Q: The target is a DUF5405 domain-containing protein, with this sequence: MLNMKVLDYRITSDSSQVIVNKARRNQDGEISTLIDKEGNKKESQSLVGYYGNLSKALVAIQRDYVLSEGVMVETIKDYKETLETITTTLENELDLKEDFK
The binder is a nanobody, numbered sequentially along its chain, and starts as: QGQLVESGGGLVQPGGSLRLSCADAGDNFSIFPMAWYRQAPGKERELVARILTPSSIEYADFVKGRFTISRDNAKSTLYLQMNSLKPEDTAMYYCARESLVGYTVSYWGQGTRVTVSA

In silico complex, binder last:
């Protein structure tokens, strides 16, 4: 069962798929929250998608992040290099984190 | 392995302002979350503010709108504008570069001291 945080993305799984959600942020830039039926404070999230495996989920995250407002991409070369850098970084971080295996 | 160099700390009177800077000599500054932490004597290091993008910012509750975090990706520099400073803000302030996975700290700067006293 997956339960991972990558940037603002939340990676979970059900019996058949990997699920990616993204935490919503308010106008102040803080993560939006809501109160569930049990009174617990939870993140407000939007669905990014369903994926057949973790690798496809991570690719979707990488592509979504590269297009985010905070990543400066002015050329096709910048896009490819940034995407490669994010991919390599995630692979290294995931290889080093014990709980991910 | 990256290196973070903080500057801008000093002695200031209550109600005063300071602007902290943190230069990141590491590659690919723009894709990483960046944060300021602080540690007062005898206390644990605590998050002050975190920024990924201008639309993705977190502040500790004690900030209460007094501090503003920002970054300049072209200069690989992180900033903290500190206004309305109080004696309880006295601490070592550390720049941190955080991981993409989990926003854990990948490496720290050496810190810059902020002292708020009359």
């Amino acid at each position: 069962m997956l339960n991972m945080k990558v940037l603002d993305y939340r990676i979970t799984s059900d019996s058949s798929q990997v699920i990616v959600n993204k935490a919503r942020r308010n106008q102040d830039g803080e993560i939006s929250t809501l109160i569930d039926k049990e009174g617990n404070k939870k993140e407000s999230q939007s669905l990014v998608g369903y994926y057949g495996n973790l690798s496809k989920a991570l690719v979707a995250i990488q592509r979504d992040y590269v297009l985010s407002e905070g990543v400066m991409v002015e050329t096709i070369k910048d896009y490819k290099e940034t995407l490669e850098t994010i991919t390599t970084t995630l692979e290294n971080e995931l290889d080093l984190k014990e709980d991910f295996k | 392995q990256g290196q973070l160099v903080e500057s801008g700390g000093g002695l200031v009177q209550p109600g005063g302002s300071l602007r902290l800077s943190c230069a990141d000599a590491g590659d690919n500054f723009s894709i990483f979350p960046m944060a300021w932490y602080r540690q007062a004597p005898g206390k644990e290091r605590e998050l002050v503010a975190r920024i990924l993008t201008p639309s993705s910012i977190e502040y500790a509750d004690f900030v209460k709108g007094r501090f503003t975090i920002s970054r300049d990706n072209a200069k690989s520099t992180l900033y903290l504008q500190m206004n309305s400073l109080k004696p309880e803000d006295t601490a070592m302030y550390y720049c941190a570069r955080e991981s993409l996975v989990g926003y854990t700290v990948s490496y720290w700067g050496q810190g810059t001291r902020v002292t708020v006293s009359a």
Where does it sit?

A: On a site made of helices, a strand and loops. CDR1 lies against the target's Y65, T85, I86 and T89, CDR2 meets its charged D8, R25 and E69, and CDR3 pairs with its backbone at K5 and L7. Every structure and outcome here is computed, and none comes from a measured affinity. Each variant is compared with the incumbent, the best design so far.

Q: Is the target predicted to be bound less tightly after N28D+L52R?

A: Yes, far less tightly. N28 in CDR1 normally rests on target T85, and L52 in CDR2 on target L7 and Y65. The variant has no reliable pose. Arginine may suit that hydrophobic patch poorly, but either swap could be responsible.

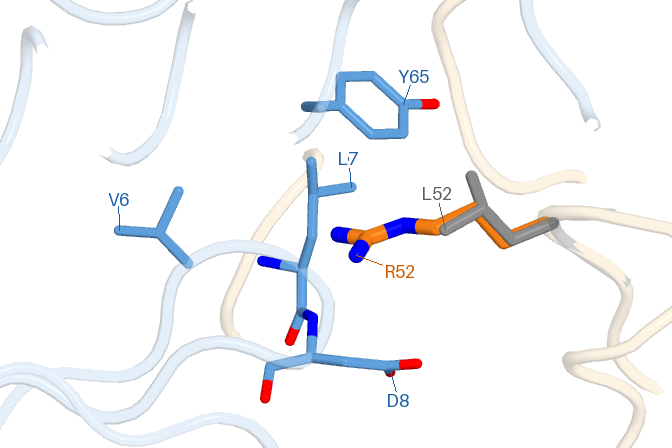
L52R laid onto the earlier pose near target L7 and Y65, with the old side chain gray, the new one orange and target residues blue. These views use one predicted model apiece and draw its polar contacts as dashes; the text goes by what most predictions agree on, which may be fewer bonds.

Q: Tighter or looser predicted binding after L52V+S56T?

A: Neither, really, so the start stays. In CDR2, valine keeps target Y65 but loses L7. Threonine still leans on target R25, trading hydrogen bonds to D8 and R25 for one to E69. Binder I57 also loses its backbone pairing with target G29, yet the rearrangement seems tolerated.

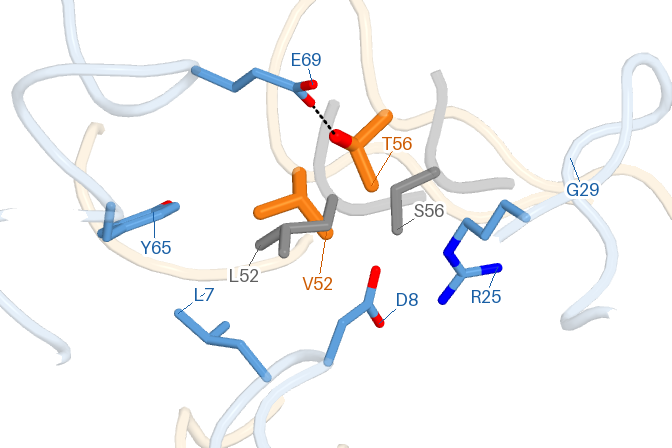
L52V+S56T among target L7, D8, R25, Y65 and E69.

Q: After S56Q+L100N, does predicted binding go down?

A: Yes, sharply, and the variant cannot be placed with confidence. L100 in CDR3 normally nestles among target L7, T89, L90 and E93. Polar asparagine probably fills that space badly, though S56Q may contribute.

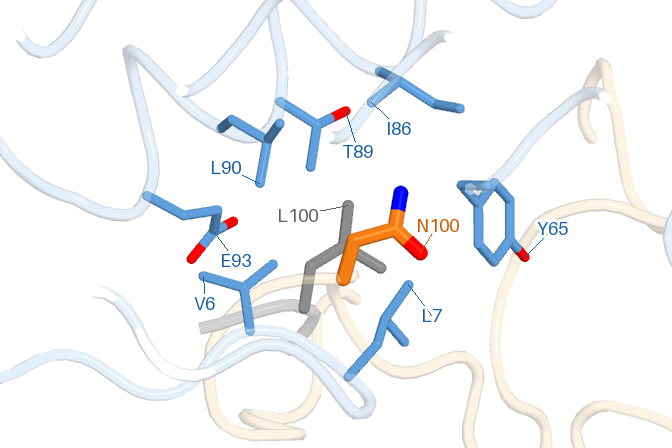
L100N among target L7, T89, L90 and E93.

Q: Should we expect a weaker hold after L100Y+V101H?

A: Yes, a much weaker one is predicted, with no dependable pose. Beside L100, binder V101 lies against target E93 and L94. Two rings may be too bulky where aliphatic side chains fit.

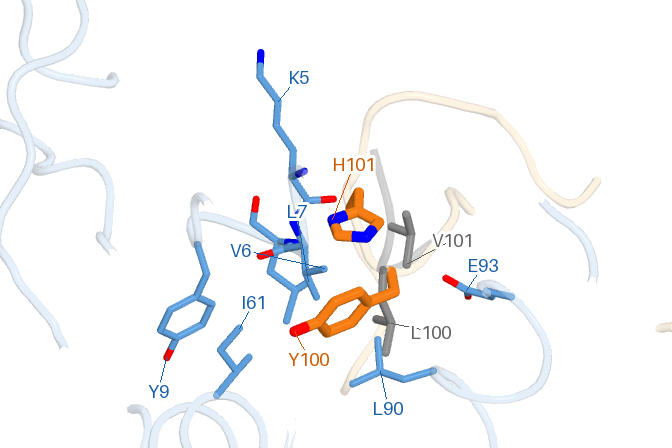
L100Y+V101H laid onto the earlier pose near target L7, L90 and E93.

Q: Is modelled binding tighter or looser with S30R?

A: Tighter, and this becomes the incumbent. The CDR1 serine only grazes target Y65 and G70, whereas arginine forms a salt bridge with target D78 and a hydrogen bond to T82. Its length and charge plausibly recruit a stretch of helix that serine cannot reach.

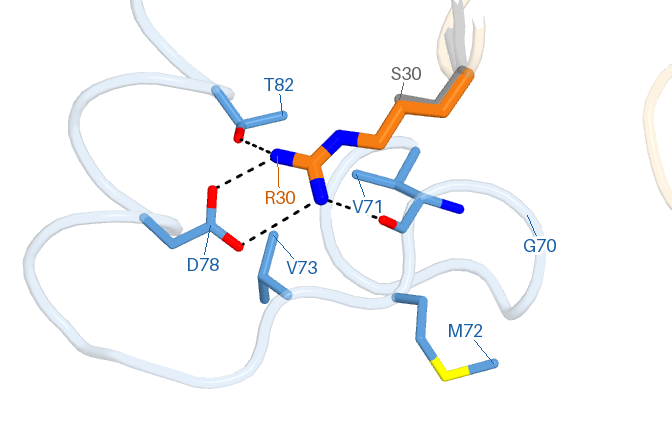
S30R near target V71, D78 and T82.

Q: With S56Y+G102E, does predicted binding fall?

A: Yes, steeply. Binder S56 normally sits against target R25, while G102 in CDR3 pairs with the backbone of target K5. No trustworthy pose emerges, so contacts cannot say which swap is responsible.

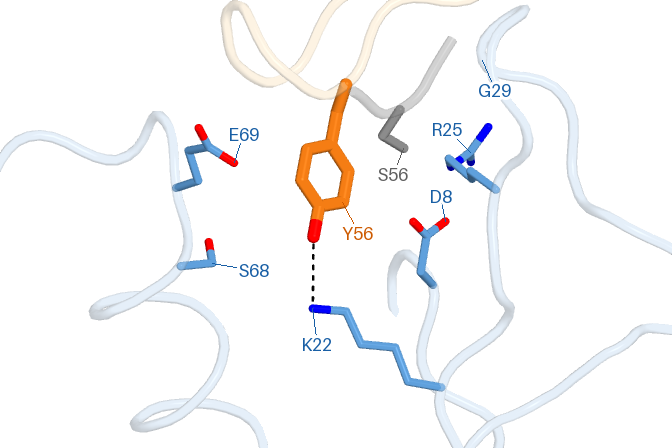
S56Y near target D8, R25 and E69.

Q: Will the target be held less tightly in the prediction after I31R+Y103L?

A: Yes, much less tightly, and the placement is uncertain. In the incumbent, binder I31 touches target I86, and Y103 in CDR3 covers target L7. Charging one hydrophobic contact or taking the ring from the other could each be costly.

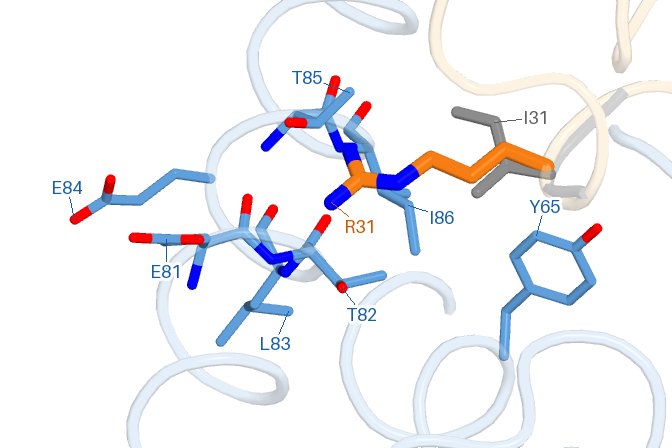
I31R laid onto the earlier pose near target Y65, T82 and I86.

Q: Tighter or looser after F32W?

A: Looser, by prediction. Both rings at this CDR1 position rest on target T89, and binder R30 even gains packing against target V71. The contacts do not explain the decline.

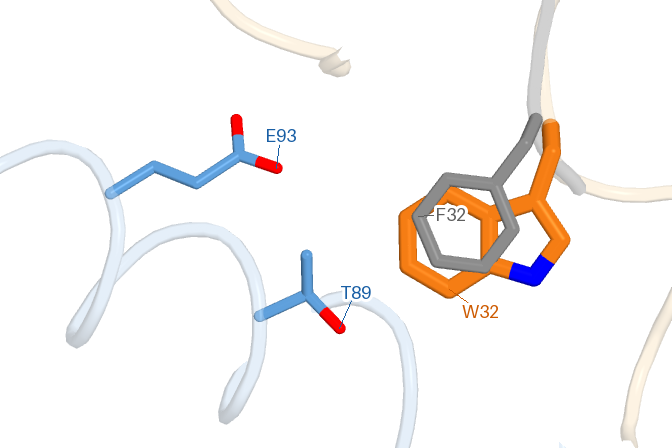
F32W beside target T89 and E93.

Q: After R30S+F32Y, does computed binding drop?

A: Yes, a long way. Serine gives up the links to target D78 and T82, while tyrosine keeps the contact with target T89. A new backbone bond from binder I57 to target E30 does not make up the difference. Losing arginine probably matters, since it undoes the earlier gain, but tyrosine may add to the cost.

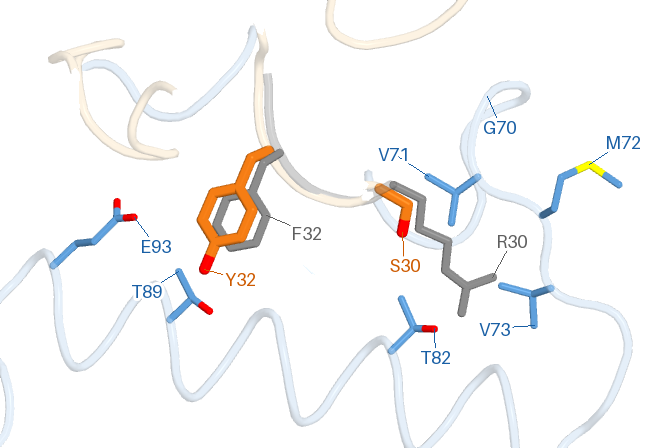
R30S+F32Y with target V71, T82 and T89.

Q: Does S55G+S99F make predicted binding tighter or looser?

A: Looser. Glycine in CDR2 loses the hydrogen bonds S55 makes to target E69. In CDR3, phenylalanine settles against target E93, which S99 hardly reaches. The lost bonds or a more flexible loop may outweigh the added packing.

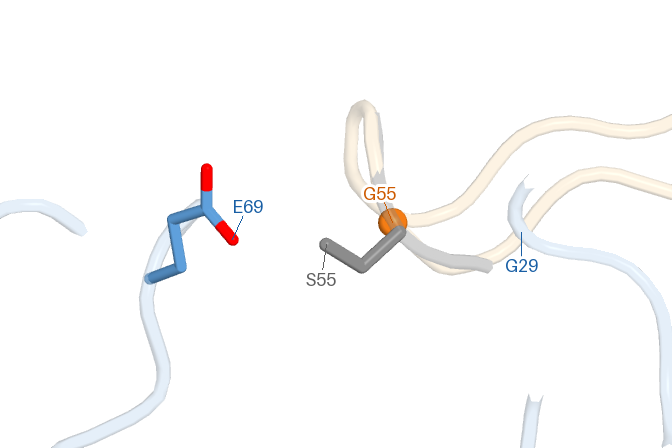
S55G near target G29 and E69.

Q: Is the target expected to be bound less tightly after T53K+S56W?

A: Yes, far less tightly, with no convincing pose. Binder T53 normally lies by target E69 and G70, and binder S56 against target R25. Lysine might seem a match for that glutamate, but two large side chains may crowd this part of CDR2.

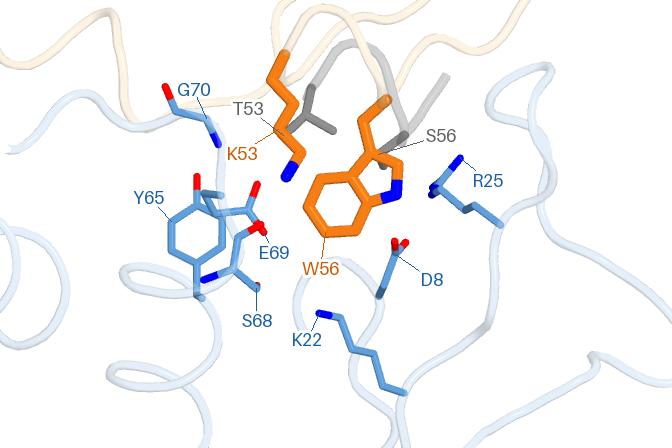
T53K+S56W near target D8, R25, E69 and G70.

Q: Tighter or looser in the model after R30N+Y59K?

A: Neither, really, so the incumbent keeps R30 and Y59. Asparagine loses the bonds to target D78 and T82, and position 59 in CDR2 only skims target E30 either way. The contacts show no compensation, which cautions against treating the salt bridge as indispensable.

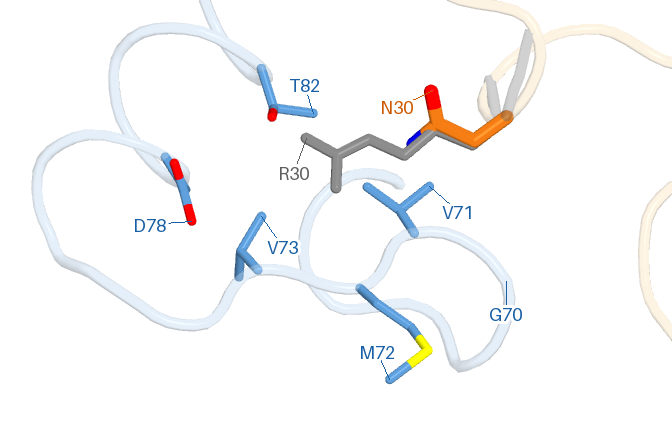
R30N near target G70, V71, D78 and T82.

Q: After I57V+G102E, does predicted binding go down?

A: No, it goes up instead, and both swaps join the incumbent. V57 in CDR2 preserves the backbone bonds to target R25 and G29. E102 keeps the pairing with target K5, adds a hydrogen bond to that residue's backbone, and lies along target M4 and K5. Binder Y103 shifts its hydrogen bond from target D8 to the L7 backbone, while binder L52 leaves target Y65 and binder S56 loses its bond to target R25. Fuller contact with the strand is a plausible cause, though neither swap is isolated. It also makes S56Y the likelier culprit in S56Y+G102E.

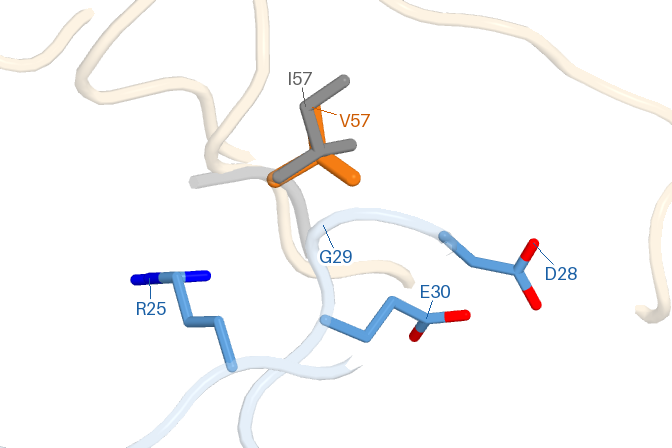
I57V beside target R25, G29 and E30.

Q: Will the modelled hold be weaker after S56E+Y59R?

A: Yes, weaker. Binder R59 gains a salt bridge to target E30, and binder E58 one to target R25. However, E56 and E58 both sit near the target's acidic D8, and binder S55 and framework N73 lose hydrogen bonds to target E69 and G70. Repulsion and lost bonds may outweigh the new pairs.

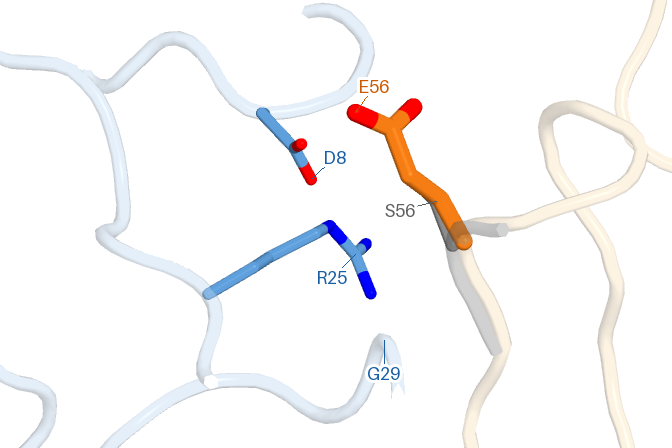
S56E near target D8, R25 and G29.

Q: Tighter or looser predicted binding with L100D?

A: Far looser, with no credible pose. This time position 100 changes alone. Leucine sits between the target's hydrophobic L7 and L90, where aspartate would probably be costly to bury, and the neighbouring target E93 could repel it.

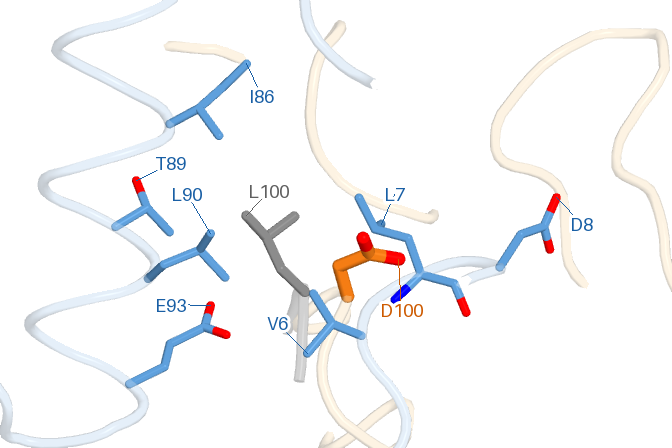
L100D laid onto the earlier pose among target L7, T89, L90 and E93.

Q: After E58D+Y103F, does computed binding decline?

A: No, it rises, making this the incumbent. E58 in CDR2 has no stable contact in the previous incumbent, whereas the shorter aspartate forms a salt bridge with target R25. F103 loses the hydrogen bond to the backbone of target L7 but stays packed against that residue. The ring seems sufficient here and the acid better placed, although their contributions cannot be separated.

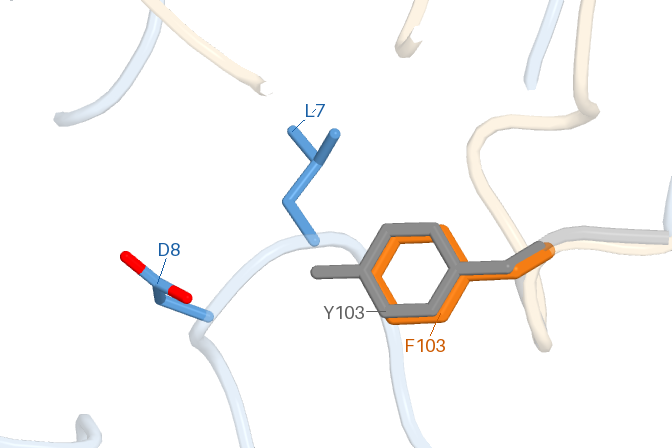
Y103F beside target L7 and D8.

Q: Is the target predicted to be held less tightly after R30S+E102G?

A: Yes, much less tightly. Serine loses the bonds to target V71, D78 and T82. Glycine retains backbone pairing with target K5 but loses the extra hydrogen bond and the packing along M4 and K5. Contacts thin on both helix and strand, and both losses probably count.

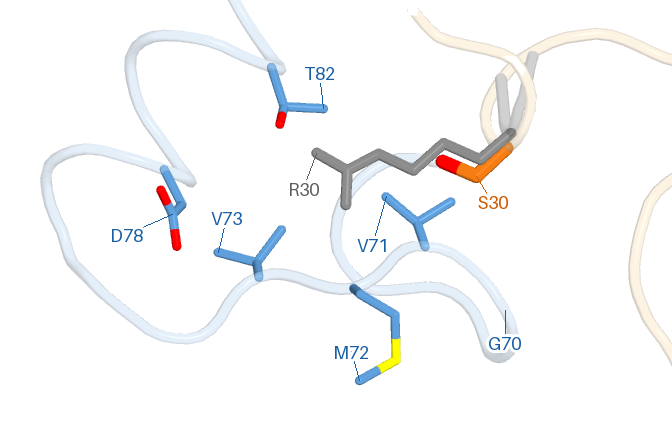
R30S near target V71, D78 and T82.

Q: Tighter or looser after L52P+T104S?

A: Much looser, in the prediction. Proline only brushes target L7, where leucine packs, and S104 in CDR3 loses a faint contact with target K97. CDR2 picks up other contacts, but binder L100 loses its packing and hydrogen bond with target E93. Proline may reshape CDR2 and shift the binder, though T104S could share the blame.

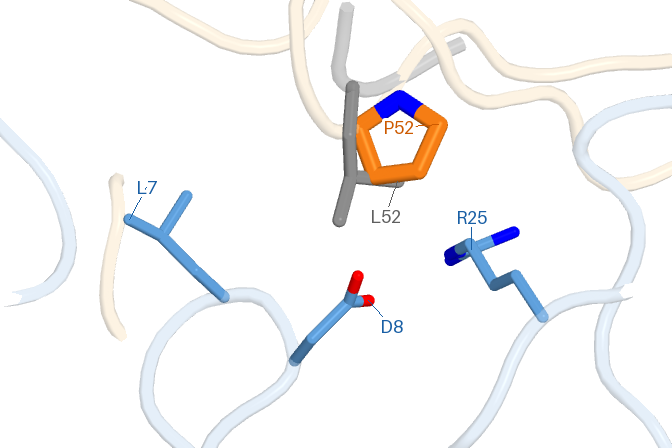
L52P near target L7, D8 and R25.

Q: Which design comes out best overall?

A: The one carrying S30R+I57V+E58D+G102E+Y103F. It is predicted to bind far better than the start, with a confidently modelled interface: QGQLVESGGGLVQPGGSLRLSCADAGDNFRIFPMAWYRQAPGKERELVARILTPSSVDYADFVKGRFTISRDNAKSTLYLQMNSLKPEDTAMYYCARESLVEFTVSYWGQGTRVTVSA

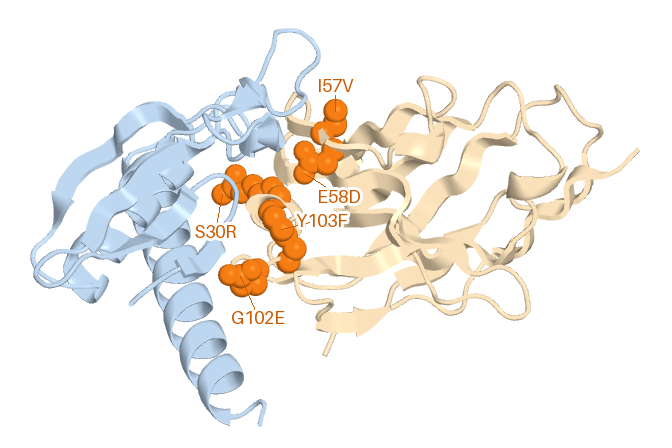
The whole final complex, with the target pale blue, the binder pale orange and the side chains that differ from the start as orange spheres.

Q: What does this target want from a binder?

A: The predictions favor a hydrophobic centre around target L7, supplied by binder P33, L52, L100 and an aromatic ring at 103. Binder I31, F32 and V101 cover the adjoining helix, while CDR3 pairs with the backbone of target K5 and L7.

Around that centre, they favor arginine at binder 30 reaching target D78 and T82, although asparagine does about as well alongside Y59K. They also favor glutamate at 102 along target M4 and K5, and a small residue at 56 with aspartate at 58 beside target R25. The support for binder V57, D58, E102 and F103 comes only from paired swaps.

They disfavor aspartate at binder 100 most clearly, and also tryptophan at 32. Paired swaps further suggest avoiding polar or bulky replacements for L100, arginine or proline at 52, and large or acidic side chains at 56.